Q: The target is a Post-SET domain-containing protein from Planctomycetia, or possibly one domain of it: MRIYPRHLPVIADEPQAEEFRVIDVDDHRGQGVEVLRRFAAGELLFRMNGVLRDYVTQYTLQVGPNEHLDDPYVGGKVLHCCDPNSMLEPRTRCYIAVRDIEPGELLTMDYDLTEDYLFKAFECRCGADNCRGYVAGRLAEVPAVANA

The starting design is a 66-residue minibinder: GKEEERAKVFAAIAEFFIRKNRGKGSNRELIKSMLRLFSSMSEEEIEEMREKIFDMSDEELAKLFQ

Structure prediction before any mutation:
């Protein structure tokens, strides 16, 4: 069953409701994407759909220089982790598993590998051994003081 | 279409690279390496890889990531 709304054209390998579900995680993280079946390392997870924009929003994923795919349905709700279980390949707009993922896990990616600037920088609490503590995008300046 | 085929090529390259590099560092560094490779490939290089990837040796694949 299709997750994307019908006004978006159908694409091959788009996410299906039998495989992925958007859930409420907690107040800090908001929503996330839960995996409903097992995926092996290297397996194609899904191809991202959405509206192409030349600006960042809360749900955009950068797919090229000044190209941001706005996906408030699935891709834009994939959470950040500094040691992620998936990656976004921006040219094909595919999410690919980088390790085995079991049903019940949340999908994660490292936003700093593809995003020049985030809509909103945040303090990271992912718990990974290599956690950067702060995520703002790969071109953003790291703040010396956490005071806006 | 061609987008579906390109996605399959990238997935196959990713699967092979992930399998050969399992346990050799962080997922972040692995992902960075793959993103650099994919961004540098021309359409012609992708098409050539589609025909060859499953027949390449570990050494041949490692050279792609040098």
């Amino acid at each position: 069953m299709r997750i994307y709304p019908r006004h978006l054209p159908v694409i091959a390998d788009e996410p299906q409701a039998e495989e992925f579900r958007v859930i409420d995680v907690d107040d800090h993280r908001g929503q996330g994407v839960e995996v409903l079946r097992r995926f092996a390392a290297g397996e194609l997870l899904f191809r991202m759909n959405g509206v192409l924009r030349d600006y960042v929003t809360q749900y955009t994923l950068q797919v090229g220089p000044n190209e941001h795919l706005d996906d408030p349905y699935v891709g834009g709700k994939v959470l950040h982790c500094c040691d992620p279980n998936s990656m976004l390949e921006p040219r094909t707009r595919c999410y690919i598993a980088v390790r085995d993922i079991e049903p019940g896990e949340l999908l994660t990616m490292d936003y700093d590998l593809t995003e020049d600037y985030l809509f909103k920088a945040f303090e990271c609490r992912c718990g990974a051994d290599n956690c950067r503590g702060y995520v703002a995008g790969r071109l953003a300046e790291v703040p010396a003081v956490a005071n806006a | 279409g061609k987008e579906e085929e390109r996605a399959k090529v990238f997935a196959a390259i990713a699967e092979f690279f992930i399998r050969k590099n399992r346990g050799k560092g962080s997922n972040r560094e692995l992902i960075k390496s793959m993103l650099r490779l994919f961004s540098s490939m021309s359409e012609e290089e992708i098409e050539e890889m589609r025909e060859k990837i499953f027949d390449m040796s570990d050494e041949e694949l490692a050279k792609l990531f040098q």

Where do they meet?

A: The binder's first two helices lie across target strands carrying Met87, Glu89 and Ile96, and loops carrying Asp83, Arg91, Thr92 and Val98. Helix 2 also reaches the target's Asp110 and Leu113, while helix 3 and the loop before it meet Arg91. Every structure and outcome here is a model's prediction, plausible but unverified by measurement. Each candidate is built on and compared with the incumbent, the best design so far.

Q: K32V: good idea or bad idea for binding?

A: Bad idea; predicted binding drops sharply. The binder's Lys32, in helix 2, rests against the target's Leu113, and with valine the model cannot place the binder reliably. Valine is shorter and less suited to a helix, so it may lose that contact or unsettle the backbone.

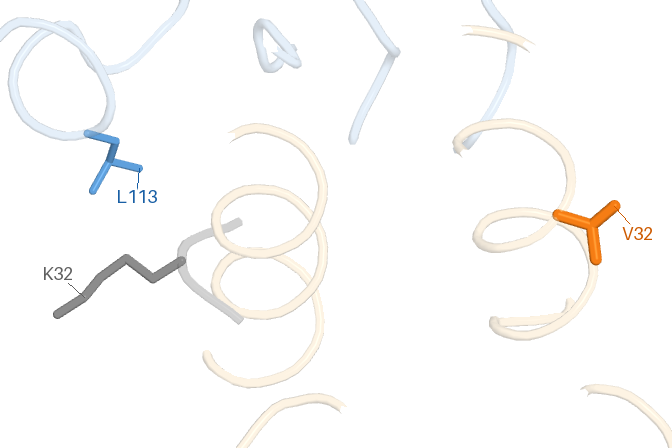
K32V laid onto the incumbent's pose near Leu113, with the old side chain gray, the new one orange and target residues blue. Only one of the repeated predictions is pictured each time, with dashes for its possible hydrogen bonds; a bond that most other predictions lack is treated as absent in the text.

Q: What does R28N/L35F do to the strength of the complex?

A: Weakens it, in the prediction. In binder helix 2, Asn28 keeps only a hydrogen bond to the target's Asp110, where arginine has a salt bridge and contact with Leu113. Phe35 retains leucine's contact with the target's Met87 and adds Pro90, Leu113 and Thr114. The lost charge pair may outweigh the wider packing, though neither substitution is tested alone.

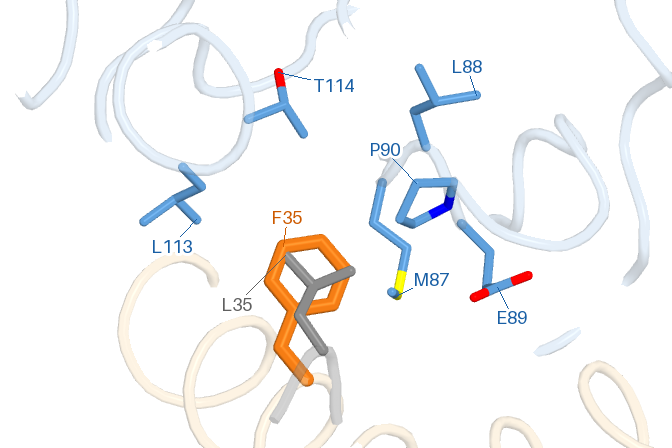
L35F beside target Met87, Pro90, Leu113 and Thr114.

Q: Is S26V/M41D harmful or helpful?

A: Very harmful, the model suggests, and no dependable pose emerges. Both are binder loop positions: Ser26 only grazes the target's Asn130, and Met41 hydrogen-bonds to the target's Arg91 through its backbone. Aspartate could in principle keep that bond, so the contacts leave the loss unexplained.

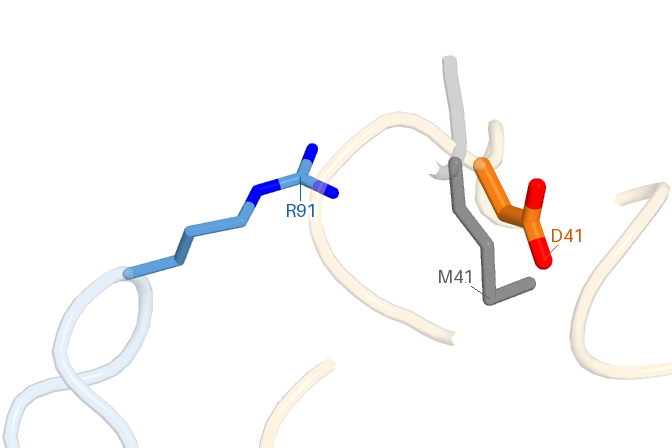
M41D near target Arg91.

Q: Is F38Y a good idea?

A: A bad one; expected binding falls steeply. The binder's Phe38, in helix 2, lies against the target's Glu89 and makes a backbone hydrogen bond to Arg91. Tyrosine still touches Glu89 and hydrogen-bonds to it, but the binder sits differently and the Arg91 bond is gone. The original arrangement seems not to accommodate the hydroxyl.

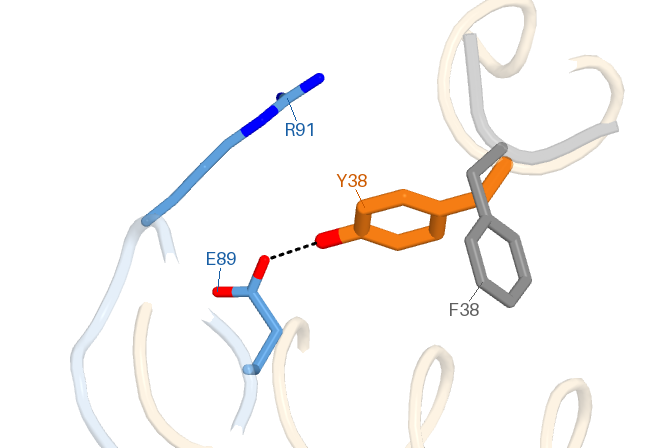
F38Y with target Glu89 and Arg91, the old binder laid onto the new pose.

Q: What does S26Q/E43I do to the complex?

A: Weakens it greatly, by prediction. The binder's Gln26 is as marginal to the target's Asn130 as serine is. In helix 3, Ile43 only brushes the target's Arg91, giving up glutamate's salt bridge. That is the likelier cost, and a new contact between binder Leu35 and target Leu113 does not make up for it.

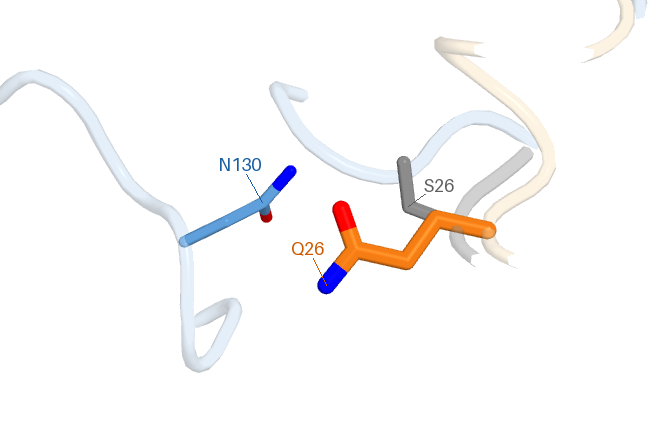
S26Q near target Asn130.

Q: Does A7L/N27A harm or help?

A: Neither, apparently; predicted binding is about level. In binder helix 1, Leu7 keeps alanine's contact with the target's Thr92 and adds Cys94. In helix 2, Ala27 merely rests on the target's Pro84, losing asparagine's hydrogen bonds to Asp83 and the Pro84 backbone and its contact with Val98. Gain and loss may cancel, or both may be small. The incumbent stays.

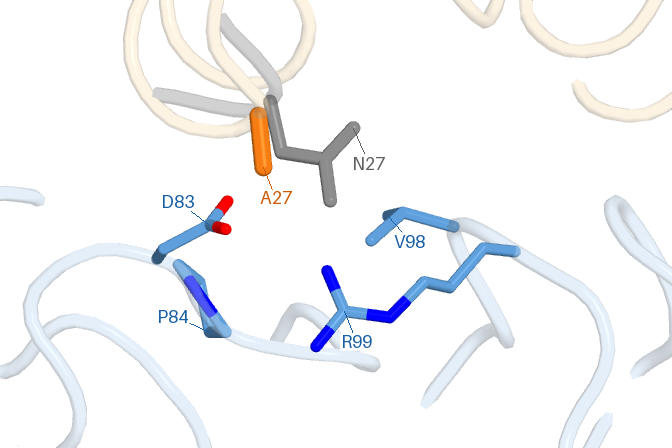
N27A among target Asp83, Pro84, Val98 and Arg99.

Q: E15Y: good or bad for binding?

A: Bad, with a large predicted drop. The binder's Glu15, in helix 1, sits against the target's Gly42. Tyrosine instead hydrogen-bonds to Asp83 and Arg99 and touches Met87 and Val98, but does so in a different pose. New contacts that come with a repositioned binder need not add up to a better interface.

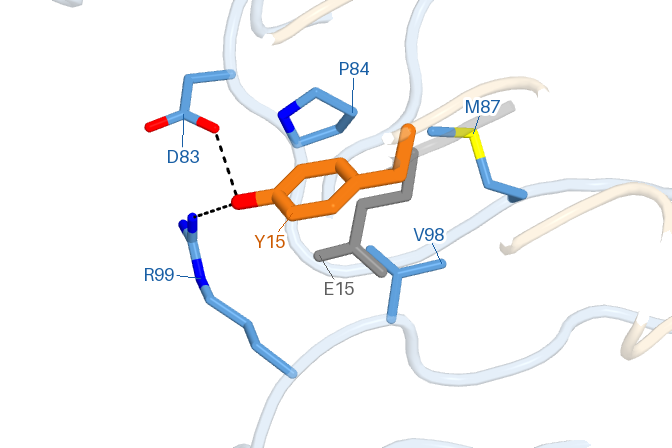
E15Y with target Asp83, Met87, Val98 and Arg99, the old binder laid onto the new pose.

Q: How does I18K/R22Q affect the strength of the complex?

A: The model has it much weaker. The binder's Ile18, in helix 1, leans on the target's Val98, whereas lysine finds no lasting partner. Loop position 22 has no consistent target contact with either side chain, so the lost hydrophobic pairing is the more plausible cause.

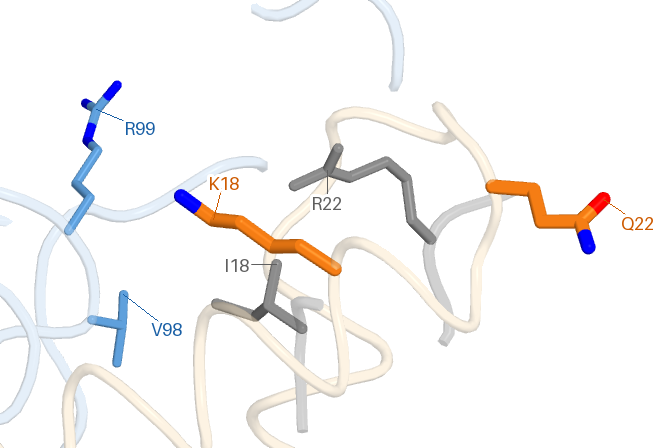
I18K/R22Q near target Val98 and Arg99, the old binder laid onto the new pose.

Q: Is A14Q/R28D harmful or helpful?

A: Strongly harmful, as computed, and the binder's placement becomes uncertain. The binder's Ala14, in helix 1, fits against the target's Ile96, where glutamine may be too large. Asp28 replaces the arginine that pairs with the target's Asp110, so it would set acid against acid. Either could be responsible.

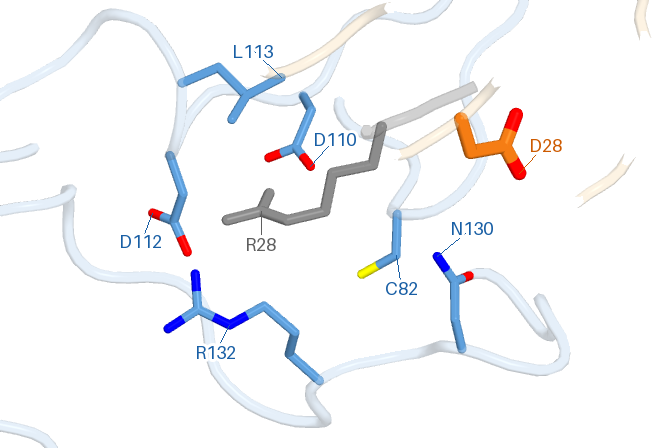
R28D laid onto the incumbent's pose near target Asp110, Asp112, Leu113 and Arg132.

Q: Good idea or bad idea: I18E/I31W?

A: Bad idea; modelled binding plunges, with no trustworthy pose. The binder's Ile18 touches the target's Val98, and Ile31, in helix 2, nestles among Met87, Val98 and Leu113. Glutamate brings charge to this hydrophobic surface and tryptophan brings considerable bulk, and both probably suit it poorly.

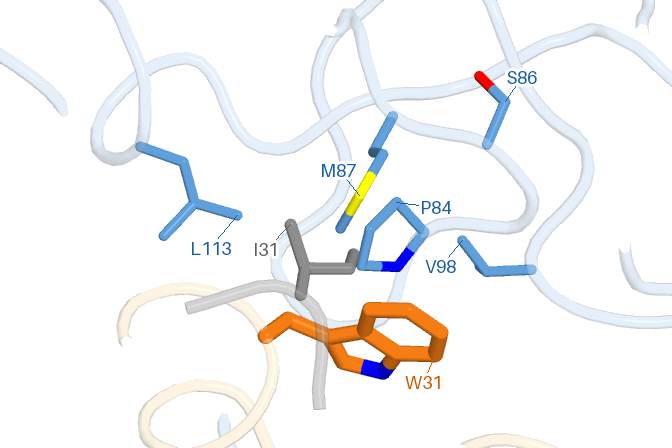
I31W among target Pro84, Met87, Val98 and Leu113.

Q: What does F38K do to the strength of the complex?

A: Weakens it severely in the model, which finds no convincing way to dock it. Lysine might seem a natural partner for the target's Glu89, but it removes the binder ring that lies against that residue. Together with the tyrosine result, this suggests the position needs a flat, nonpolar side chain.

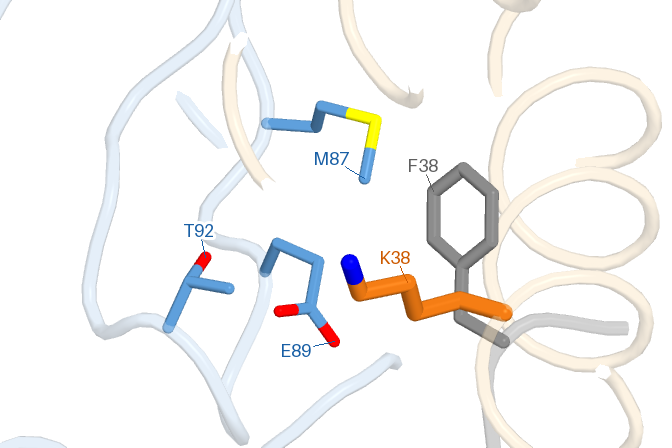
F38K near target Met87, Glu89 and Thr92.

Q: And S26A/F38E, harmful or helpful?

A: Very harmful, by prediction. The binder's Ala26 now touches the target's Val98 and forms a backbone-to-backbone hydrogen bond with it, and binder Arg6 reaches target Arg91. However, binder Asn27 loses its bond to the target's Pro84. Glu38 touches the target's Glu89 and Arg91, but lacks the backbone bond to Arg91 and puts negative charge beside Glu89. Losing the ring and adding repulsion probably both count.

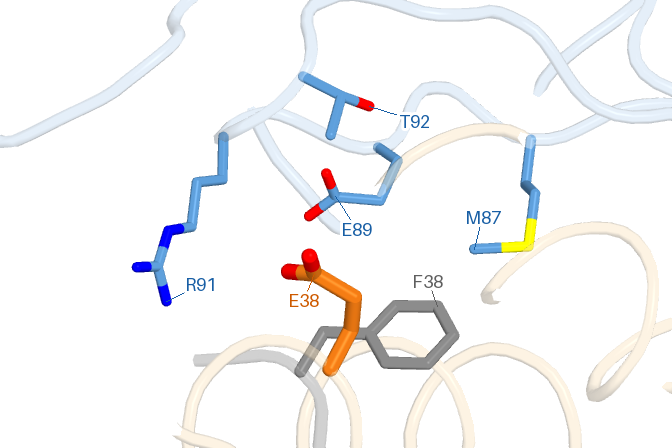
F38E beside target Met87, Glu89, Arg91 and Thr92.

Q: Is M34E/L35Q a good idea for binding?

A: No; expected binding drops a long way, and the pose is unresolved. The binder's Met34 and Leu35, neighbors in helix 2, both cover the target's Met87. Charged and polar replacements would be costly to bury against methionine, although their separate effects are unknown.

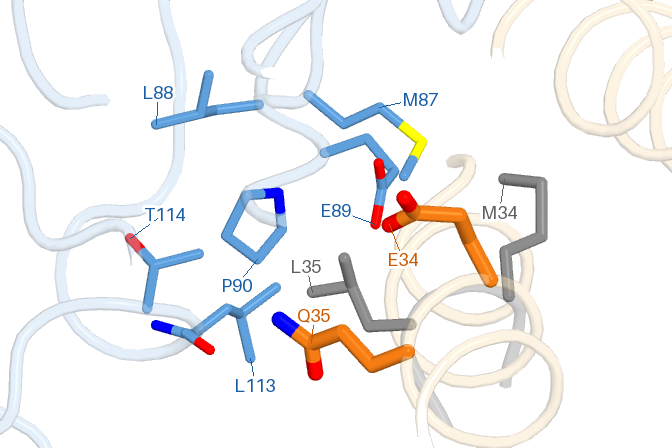
M34E/L35Q laid onto the incumbent's pose near target Met87, Glu89 and Leu113.

Q: What does E3D/I31K do to the complex?

A: Weakens it greatly, the model says. In binder helix 1, Asp3 preserves glutamate's salt bridge with the target's Arg47 and also touches Thr92. Lys31 keeps contact with the target's Leu113 but leaves Met87 and Val98, pairing with Asp110 and Asp112 near the like-charged Arg132. The pose changes, and these salt bridges seem a poor exchange for isoleucine's hydrophobic fit.

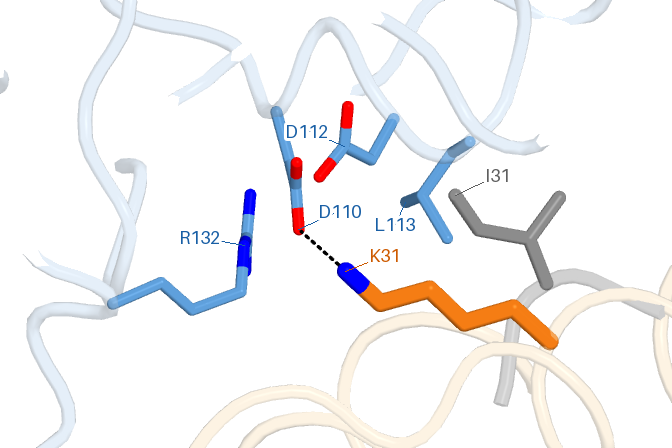
I31K with target Asp110, Asp112, Leu113 and Arg132, the old binder laid onto the new pose.

Q: Does S39L/M41E help or harm?

A: It harms predicted binding badly. In binder helix 2, Ser39 skims the target's Arg91, and leucine likewise only skims Pro90. Glu41 keeps the backbone hydrogen bond to Arg91, but the binder's unchanged Glu43 loses its salt bridge there. The damage may therefore be indirect, through a disturbance around the loop.

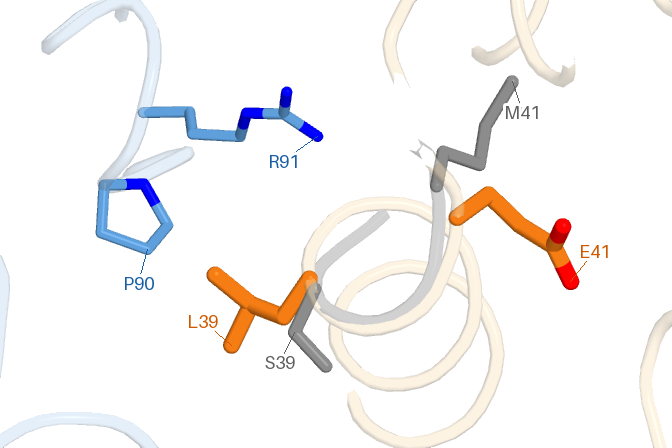
S39L/M41E near target Pro90 and Arg91.

Q: S39A/E43D: good idea or bad idea?

A: Good idea; predicted affinity rises. The binder's Ala39 remains at the fringe of the target's Arg91, and Asp43 keeps the salt bridge to it, so the contacts don't explain the gain. Alanine may steady helix 2, or the shorter acid may hold Arg91 in a better position. This candidate becomes the incumbent, and both substitutions carry forward.

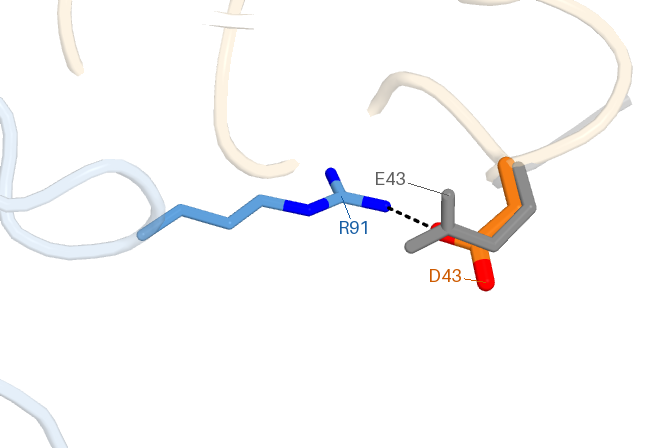
E43D beside target Arg91.

Q: What does I31V/A39L do to the strength of the complex?

A: Weakens it a great deal, as modelled. In the new incumbent, binder Ile31 touches the target's Pro84, Met87, Val98 and Leu113; valine retains only Leu113. Leu39 makes just glancing contact with target residues 89 to 91. Helix 1 rearranges its contacts too: binder Arg6 gains target Arg91 and Phe10 trades Thr92 for Met87, while Ala7 leaves Thr92 and Cys94. Valine may be too small, but leucine at 39 also appears in an earlier large loss, so the cause is unclear.

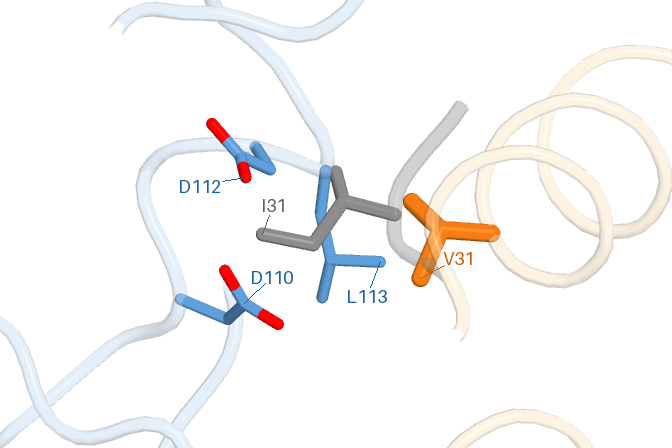
I31V with target Asp110, Asp112 and Leu113, the old binder laid onto the new pose.

Q: Is N27R harmful or helpful?

A: Helpful, according to the prediction. The binder's Asn27 hydrogen-bonds with the target's Asp83 and Pro84. Arginine instead forms a salt bridge with Asp83, and lies along Val98 and Arg99. The charge pair and longer side chain seem to outweigh both the nearby positive charge of Arg99 and a lost contact between binder Ala14 and target Ile96. N27R joins the incumbent.

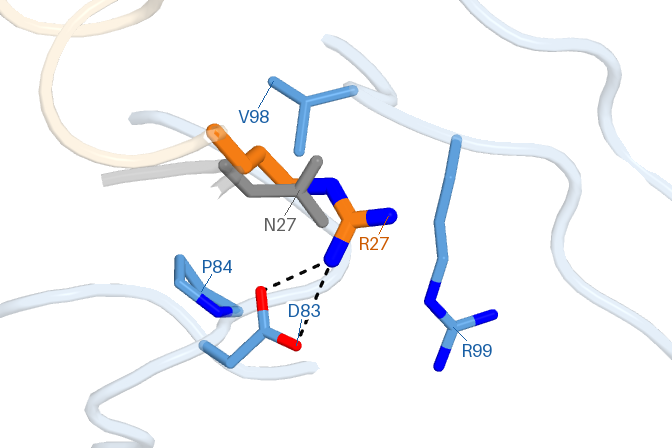
N27R among target Asp83, Pro84, Val98 and Arg99.

Q: E15P/A39G: good or bad for binding?

A: Bad; computed binding falls sharply. The binder's Pro15 still meets the target's Gly42, and Gly39 stays peripheral to Arg91. Elsewhere, binder Phe10 shifts from target Arg91 toward Cys94 and Ile96, and Ala14 regains Ile96, while Ala7 loses Cys94 and Phe38 loses Met87. Proline and glycine both tend to destabilize helices, which may explain the reshuffling.

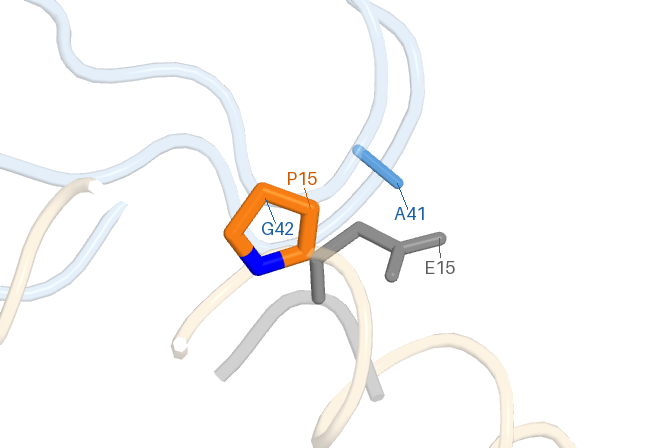
E15P beside target Ala41 and Gly42.

Q: Which design is best overall?

A: The one carrying N27R/S39A/E43D. It is predicted to bind far better than the start, with a confidently modelled interface.

Its sequence is: GKEEERAKVFAAIAEFFIRKNRGKGSRRELIKSMLRLFASMSDEEIEEMREKIFDMSDEELAKLFQ

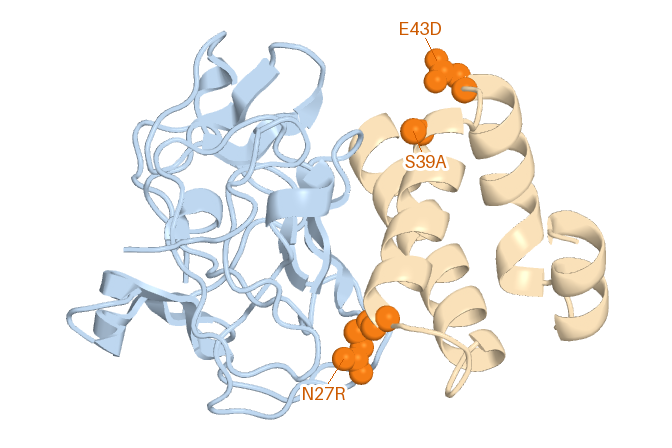
The whole final complex, with the target pale blue, the binder pale orange and the side chains that differ from the start as orange spheres.

Q: What does this target want from a binder?

A: The predictions favor a hydrophobic center with well-placed charges around it. Binder Ile31, Met34 and Leu35 cover the target's Met87, with Ile31 also reaching Val98 and Leu113, and Ile18 adds contact at Val98. These positions appear to need nonpolar side chains of about their present size. Phe38, against the target's Met87 and Glu89, outperforms tyrosine, lysine and glutamate. In helix 1, binder Ala7, Phe10 and Ala11 cover the target surface around Leu44, Thr92 and Ile96.

At the edges, the model favors arginine at binder positions 27 and 28, facing the target's Asp83 and Asp110, and an acid at 43, facing Arg91. The best version of that last region combines Asp43 with Ala39 and keeps Met41. Lys32, against the target's Leu113, and Glu15, against Gly42, are also worth retaining.

The predictions argue against putting charge into the hydrophobic center, removing the salt bridges to the target's Asp110 or Arg91, introducing helix-breaking residues, and gaining polar contacts at the price of a shifted pose. Many of these lessons come from paired substitutions, so the evidence is most direct at binder positions 15, 27, 32 and 38, where single changes isolate the effect.